# Mutations in a minibinder against a bacterial lysozyme inhibitor

The starting design is a helical minibinder of 80 residues, modelled against the β-strands and adjoining loops of a bacterial lysozyme inhibitor.

Target: MKKTFALAAMMAAIAPNLASAADEMIQTKYACEGGKTLDVVYVGDYAVMLQMDELVPLKRAKSASGVRYISASKNYTYELWGKGNDMNLSTHDGGKEQTVLSSCKP

Starting design: MSREAEERLLRIIRRSPLSRDERQIAEAHVALIENDPGIALRFIRQLRRVFREKGAPGPLAEELRRFLEEYREEVRRARS

Structure prediction before any mutation:
């Protein structure tokens, strides 16, 4: 099953939120350690990032401090997390976390 | 993707049977594809599958199909 099906599943599975009249869309192009980049668009409780030539939708999740976004993919999970202008990207596969991108700053 | 093509795609998304949240996510995708035709084509094909699953009206589904074919042609011409 290709990762593009995850977009369709996420769009179909997301319950409508009773939100304010308009959510502003904010695009951020991050510079990360190792000369790597990450392009993210934030809107409401969602984000979409471009990762390894794939568009990955994410939903905001509970966080004790800062912000945390979790992908809806059933095959593996991305976590985009951090505080302020310092973001990180991790994967979780069977409970095992691996850092993909670190120290991502706008 | 040209600004005109982007606006046409956004209009198709906004007229679709997607929920408010689904439309926001789809529009966020559009904002990210501007730099890579391969990513754009994959997204548009995925959007067509979602339209079928959500039961998009025939004329709207045809409009998206036509948009895809026109965009593929545009990409082909830009490479020649």
């Amino acid at each position: 099953m290709k990762k593009t099906f995850a977009l369709a599943a996420m769009m179909a599975a997301i319950a409508p939120n009773l939100a304010s009249a308009a959510d502003e869309m904010i695009q951020t192009k991050y510079a990360c350690e190792g000369g790597k980049t990450l392009d993210v668009v934030y809107v409401g409780d969602y984000a979409v990032m471009l990762q390894m030539d794939e568009l990955v939708p994410l939903k905001r999740a509970k966080s004790a401090s800062g912000v945390r976004y979790i992908s809806a993919s059933k095959n593996y999970t991305y976590e985009l997390w951090g505080k302020g202008n310092d973001m990180n990207l991790s994967t979780h596969d069977g409970g095992k976390e691996q850092t993909v991108l670190s120290s991502c700053k706008p | 993707m040209s600004r005109e093509a982007e606006e046409r795609l956004l209009r198709i998304i906004r007229r679709s049977p997607l929920s408010r949240d689904e439309r926001q996510i789809a529009e966020a995708h559009v904002a990210l594809i501007e730099n890579d035709p391969g990513i754009a084509l994959r997204f548009i094909r995925q959007l067509r599958r979602v339209f079928r699953e959500k039961g998009a009206p025939g004329p709207l589904a045809e409009e998206l199909r036509r948009f895809l074919e026109e965009y593929r042609e545009e990409v082909r011409r830009a490479r020649s």

The binder's second helix supplies most of the interface. Its Arg20 and Gln24 interact with target Asp23, its Asp21 and Ile25 meet target Tyr46, and its Ala28, His29 and Leu32 lie across a patch that includes target Val41, Val48 and Leu55. From the third helix, Ile39 and Arg42 reach the region around target Asp53. All structures and outcomes come from computational prediction, and none has been checked by experiment.

## 1. Arg20Tyr and Ile33Val

Mutating binder arginine 20 to tyrosine and isoleucine 33 to valine is expected to help. Position 20 exchanges a salt bridge with target Asp23 for hydrogen bonds to that residue's side chain and backbone. Val33 rests against target Leu55, which the isoleucine only grazes. Either change could account for the gain, and the variant becomes the parent, the design on which further mutations are made.

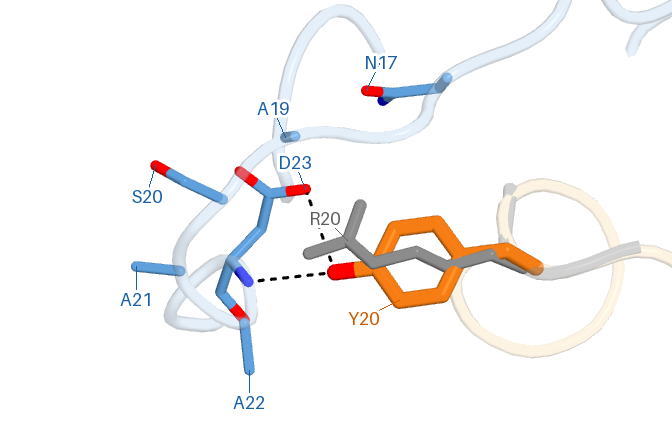
Arg20Tyr near target Ala22 and Asp23, with the old side chain gray, the new one orange and target residues blue. Throughout, dashed lines are the polar contacts of just the one model drawn; the text goes by what most predictions agree on, which may be fewer bonds.

## 2. Leu18Ala

With binder leucine 18 changed to alanine, predicted binding is much weaker. No reliable placement emerges for the variant, although this loop leucine has no consistent target contact in the parent. The effect may be indirect, through the binder's own fold. The parent keeps Leu18.

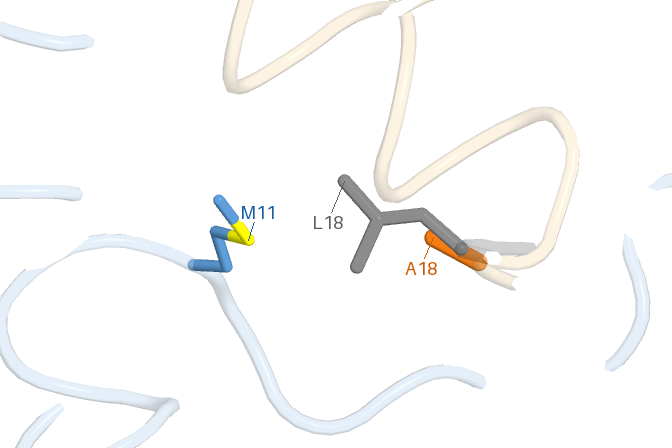
Leu18Ala on the parent's pose, near target Met11.

## 3. Arg23Gln and Val50Ala

Changing binder arginine 23 to glutamine and valine 50 to alanine is computed to be favorable. The positions lie in the second and third helices, respectively, and neither engages the target consistently before or after, so contacts do not explain the gain. Both mutations are carried forward.

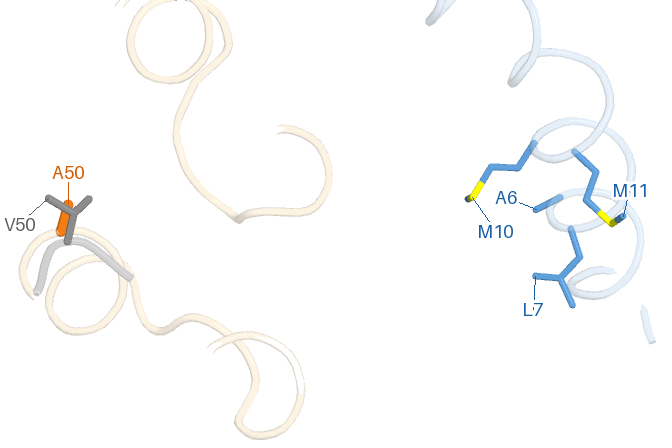
Val50Ala with target Leu7, Met10 and Met11.

## 4. Glu27Asp and Asp36Pro

Together, binder glutamate 27 to aspartate and aspartate 36 to proline are predicted to destabilize the complex greatly. In the parent, Glu27 lies against target Met25, and the loop residue Asp36 sits near the similarly charged target Asp53. The variant cannot be placed with confidence. A shorter side chain may miss Met25, or proline may distort the loop. Neither mutation is kept.

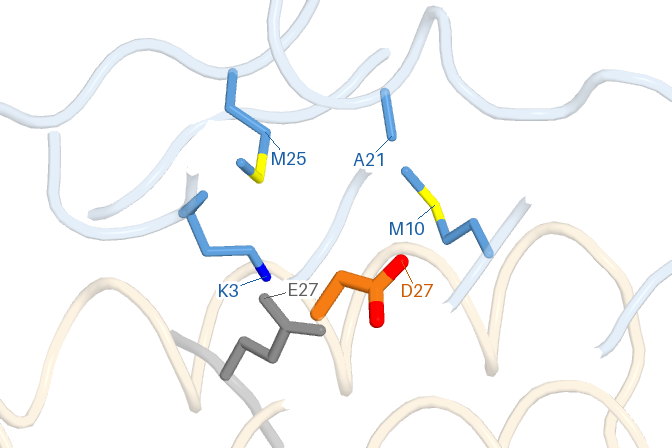
Glu27Asp with target Ala21 and Met25.

## 5. Ala28Trp

Mutating binder alanine 28 to tryptophan is expected to hurt badly. The alanine's methyl group fits against target Val41 and Val48, where an indole ring probably has no room. The binding arrangement becomes uncertain, and Ala28 stays.

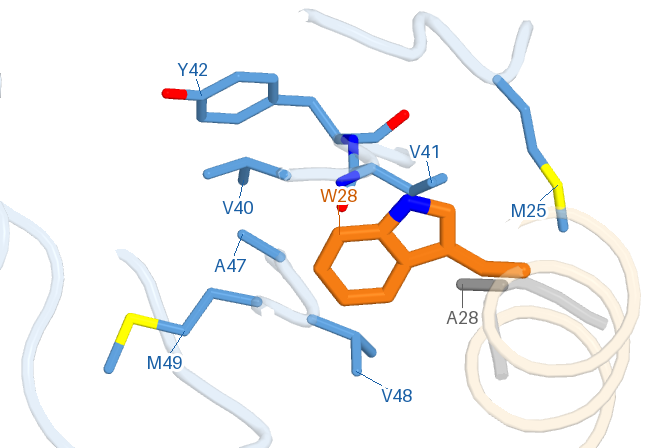
Ala28Trp on the parent's pose, beside target Val41 and Val48.

## 6. Asp21Asn

Predicted binding is far weaker when binder aspartate 21 changes to asparagine. The new side chain still touches target Tyr46 but loses the hydrogen bond to it. Since the two residues are similar in size, this suggests that the charged carboxylate is the better partner for the tyrosine hydroxyl. Asp21 is retained.

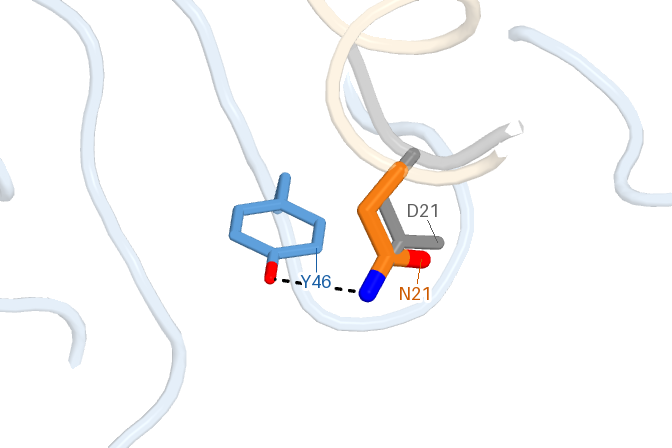
Asp21Asn beside target Tyr46.

## 7. Ala31Met and Leu32Met

Changing binder alanine 31 and leucine 32 to methionine is computed to be unfavorable. Ala31 only brushes target Gln27 and Val41, whereas Met31 lies against both and reaches target Met25. Met32 keeps the leucine's partners and adds target Val40 and Leu50. Broader contact need not mean a better fit, perhaps because flexible side chains are costly to hold in place. The parent is unchanged.

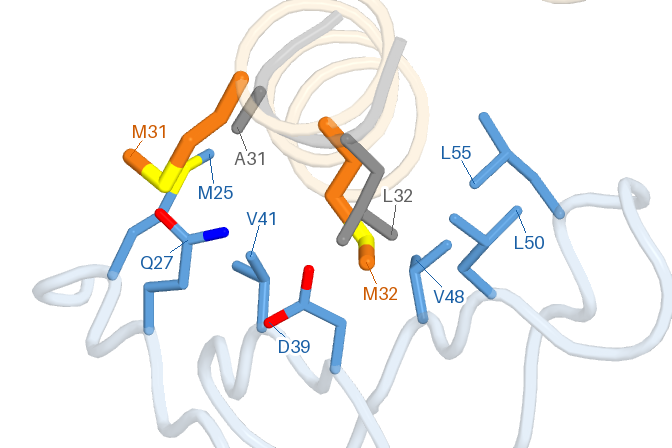
Ala31Met and Leu32Met with target Met25, Gln27, Val41 and Leu50.

## 8. Glu34Val

Mutating binder glutamate 34 to valine is predicted to stabilize the complex greatly. Neither side chain makes a lasting target contact from this second-helix position. Nearby, however, binder Leu32 gains contact with target Val40, and binder Asp36 no longer sits close to target Asp53. The helix may seat itself differently, or losing a negative charge may suit this acidic site. This variant becomes the parent.

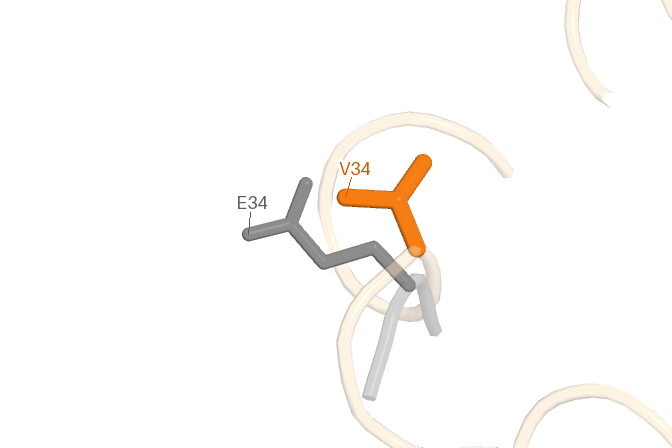
Glu34Val, with no target residue near enough to be drawn.

## 9. Glu27Tyr and Leu32Glu

The combination of binder glutamate 27 to tyrosine and leucine 32 to glutamate is computed to be highly unfavorable, leaving no dependable model of the complex. In the parent, Glu27 touches target Met25, while Leu32 sits among mostly hydrophobic residues beside target Asp39. Burying a carboxylate there is a plausible cause, though the tyrosine may contribute. Both mutations are dropped.

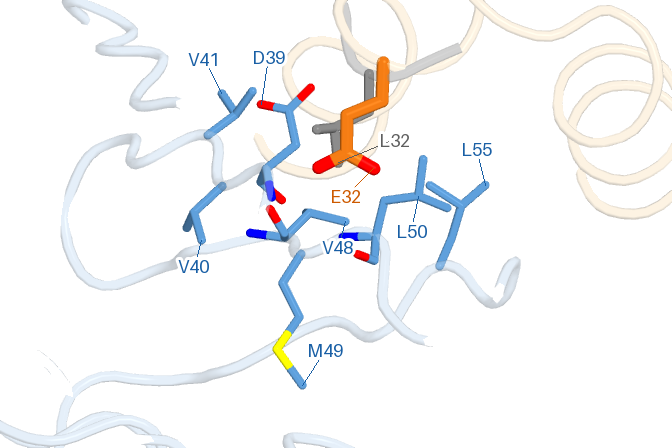
Leu32Glu on the parent's pose, among target Asp39, Val41, Val48 and Leu55.

## 10. Asn35Asp and Ile39Ala

Changing binder asparagine 35 to aspartate and isoleucine 39 to alanine makes predicted binding much weaker. Ala39 loses the isoleucine's contacts with target Leu50, Asp53 and Leu55, and the binder shifts. Loop position 35 has no regular partner in either form. The loss of a hydrophobic anchor is a likely explanation, although the added charge cannot be excluded. The parent stands.

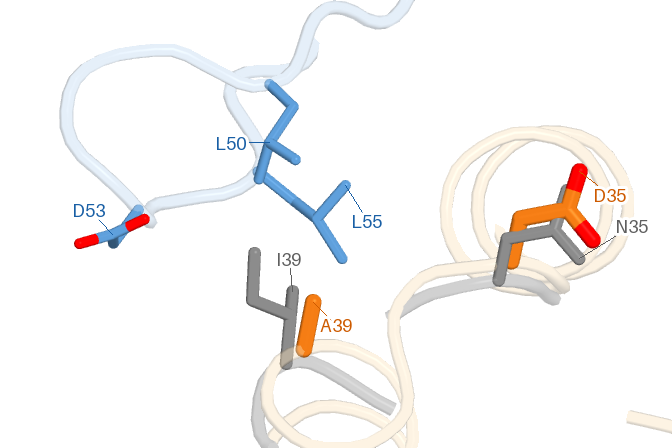
Asn35Asp and Ile39Ala with target Leu50, Asp53 and Leu55.

## 11. Ala31Gln and Leu32Asn

Mutating binder alanine 31 to glutamine and leucine 32 to asparagine is expected to hurt severely. The prediction settles on no clear binding mode. A short, polar asparagine probably covers target Val41, Val48 and Leu55 poorly, and glutamine adds bulk near target Gln27, but their effects cannot be separated. Neither is adopted.

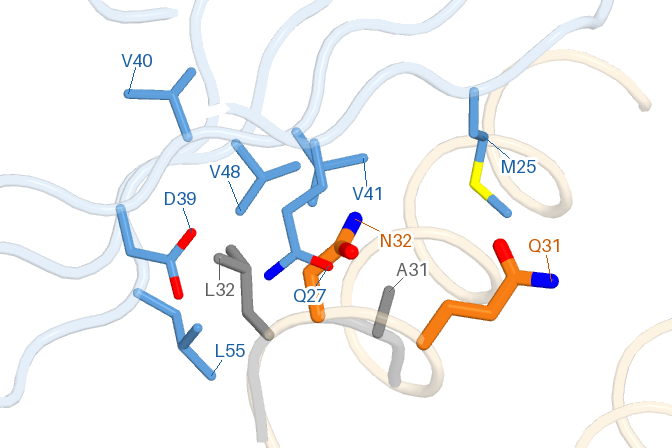
Ala31Gln and Leu32Asn on the parent's pose, with target Gln27, Val41 and Val48.

## 12. His29Tyr and Val33Leu

Binder histidine 29 to tyrosine, paired with valine 33 to leucine, is predicted to destabilize the complex markedly. Tyr29 retains the histidine's contacts with target Val48 and Leu55, but Leu33 only skims Leu55. Binder Ile25 gains target Pro57, binder Leu32 loses target Val40, and binder Asp36 again approaches target Asp53. The larger side chains may nudge the helix out of position, and they are not kept.

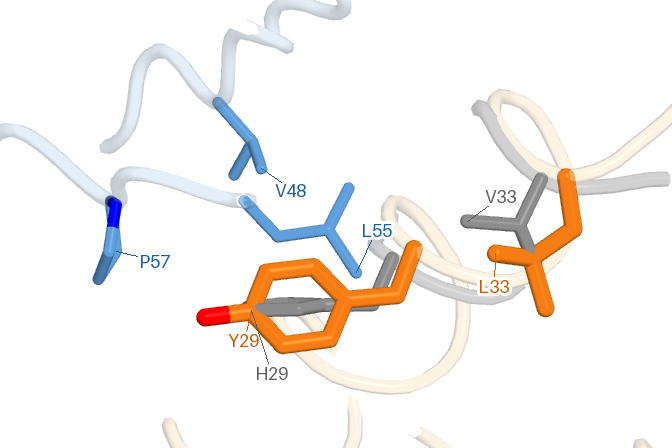
His29Tyr and Val33Leu with target Val48, Leu55 and Pro57.

## 13. Ile25Val

Shortening binder isoleucine 25 to valine leaves predicted binding about the same. Both branched, nonpolar side chains rest on target Tyr46, so the extra carbon appears dispensable. The parent keeps isoleucine.

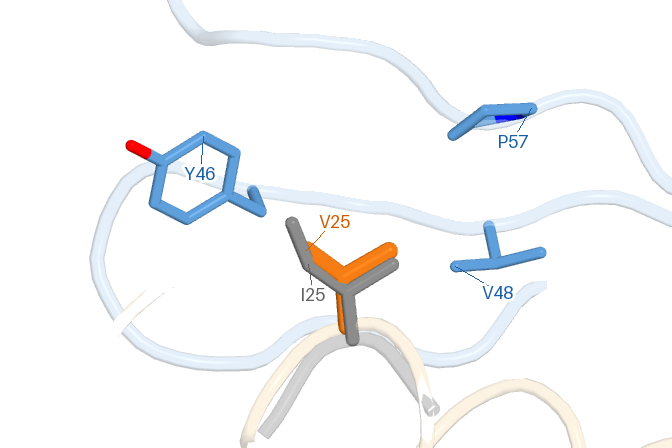
Ile25Val with target Tyr46, Val48 and Pro57.

## 14. Ala28Glu

Changing binder alanine 28 to glutamate is computed to be strongly unfavorable, and the binder's position becomes unclear. Glutamate would bring both bulk and charge against target Val41 and Val48. Taken with the tryptophan result, this suggests a tight, nonpolar space. Alanine remains.

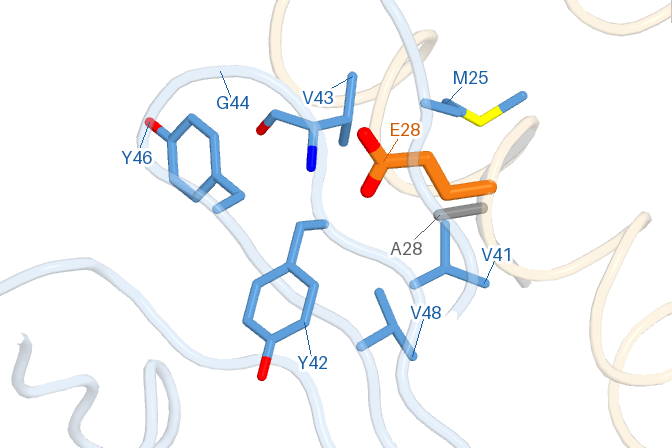
Ala28Glu on the parent's pose, with target Val41, Val43 and Val48.

## 15. Asp21Ile and Ala28Val

Mutating binder aspartate 21 to isoleucine and alanine 28 to valine is expected to hurt greatly. No trustworthy arrangement results. Isoleucine cannot supply the side-chain hydrogen bond to target Tyr46, and even valine may crowd target Val41 and Val48. Either could be responsible, and the parent is retained.

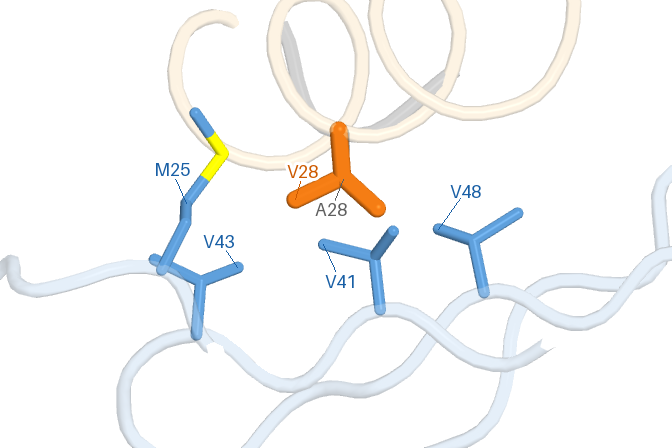
Ala28Val on the parent's pose, with target Met25, Val41 and Val48.

## 16. His29Ser and Ala31Glu

Changing binder histidine 29 to serine and alanine 31 to glutamate is computed to be roughly neutral. Ser29 keeps contact with target Leu55 but loses target Val48, while Glu31 only grazes target Met25, Gln27 and Val41. Binder Ile39 loses target Leu55, and binder Asp36 moves near target Asp53. These details seem to matter little, unless their effects cancel. The variant is not carried forward.

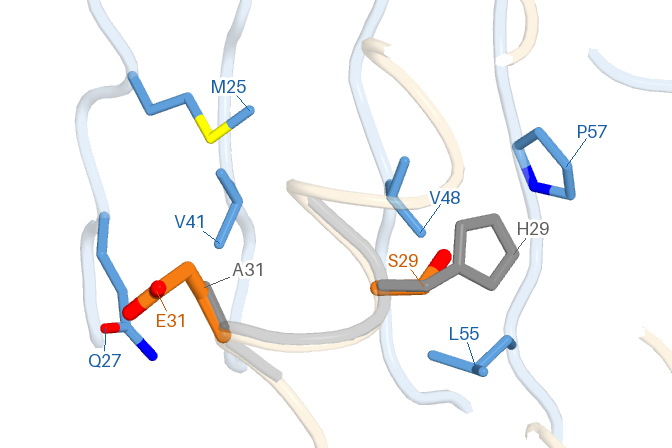
His29Ser and Ala31Glu with target Gln27, Val41, Val48 and Leu55.

## 17. Ile25Lys

Predicted binding is far weaker with binder isoleucine 25 changed to lysine, and the complex cannot be modelled reliably. Because valine is tolerated here, the contact with target Tyr46 seems to call for a compact hydrophobic group over a long, charged one. Ile25 stays.

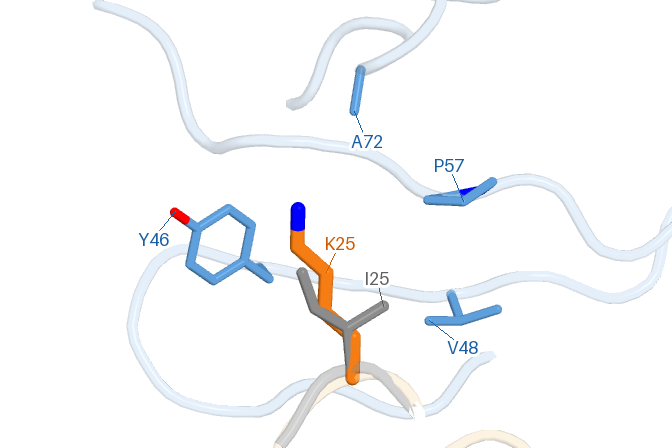
Ile25Lys on the parent's pose, with target Tyr46, Val48 and Pro57.

## The final design and what the target favors

Variant 8 is the best design overall, with predicted binding much stronger than that of the start. It carries Arg20Tyr, Arg23Gln, Ile33Val, Glu34Val and Val50Ala, and its interface is modelled with confidence.

Final design: MSREAEERLLRIIRRSPLSYDEQQIAEAHVALVVNDPGIALRFIRQLRRAFREKGAPGPLAEELRRFLEEYREEVRRARS

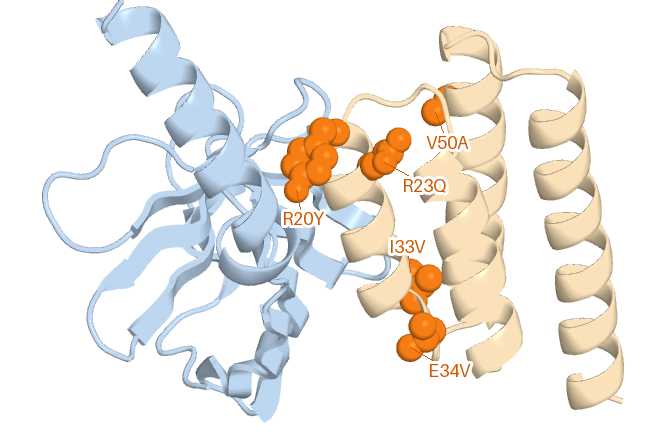
The final complex, with the target pale blue, the binder pale orange and side chains that differ from the start as orange spheres.

The predictions favor a helix lying closely across the target's hydrophobic strands. At the center, the binder presents a small Ala28 to target Val41 and Val48, and a larger, nonpolar Leu32 to the patch extending to target Leu55. Target Tyr46 is best met by a hydrogen-bonding aspartate at binder position 21 and an isoleucine or valine at position 25.

Around this core, binder Tyr20 and Gln24 hydrogen-bond to target Asp23, binder Val33 and Ile39 cover target Leu55, and binder Arg42 hydrogen-bonds to the backbone of target Asp53, although no variant isolates their contributions. Positions without direct contacts also count: the predictions strongly prefer leucine to alanine at binder position 18, and valine to glutamate at 34.

The predictions argue against bulk or charge at binder position 28, lysine at 25 and loss of the carboxylate at 21. Paired mutations also suggest avoiding polar residues at 32, truncation at 39, and enlarging 29 and 33 together. Close fit appears to matter more on this surface than reaching additional residues.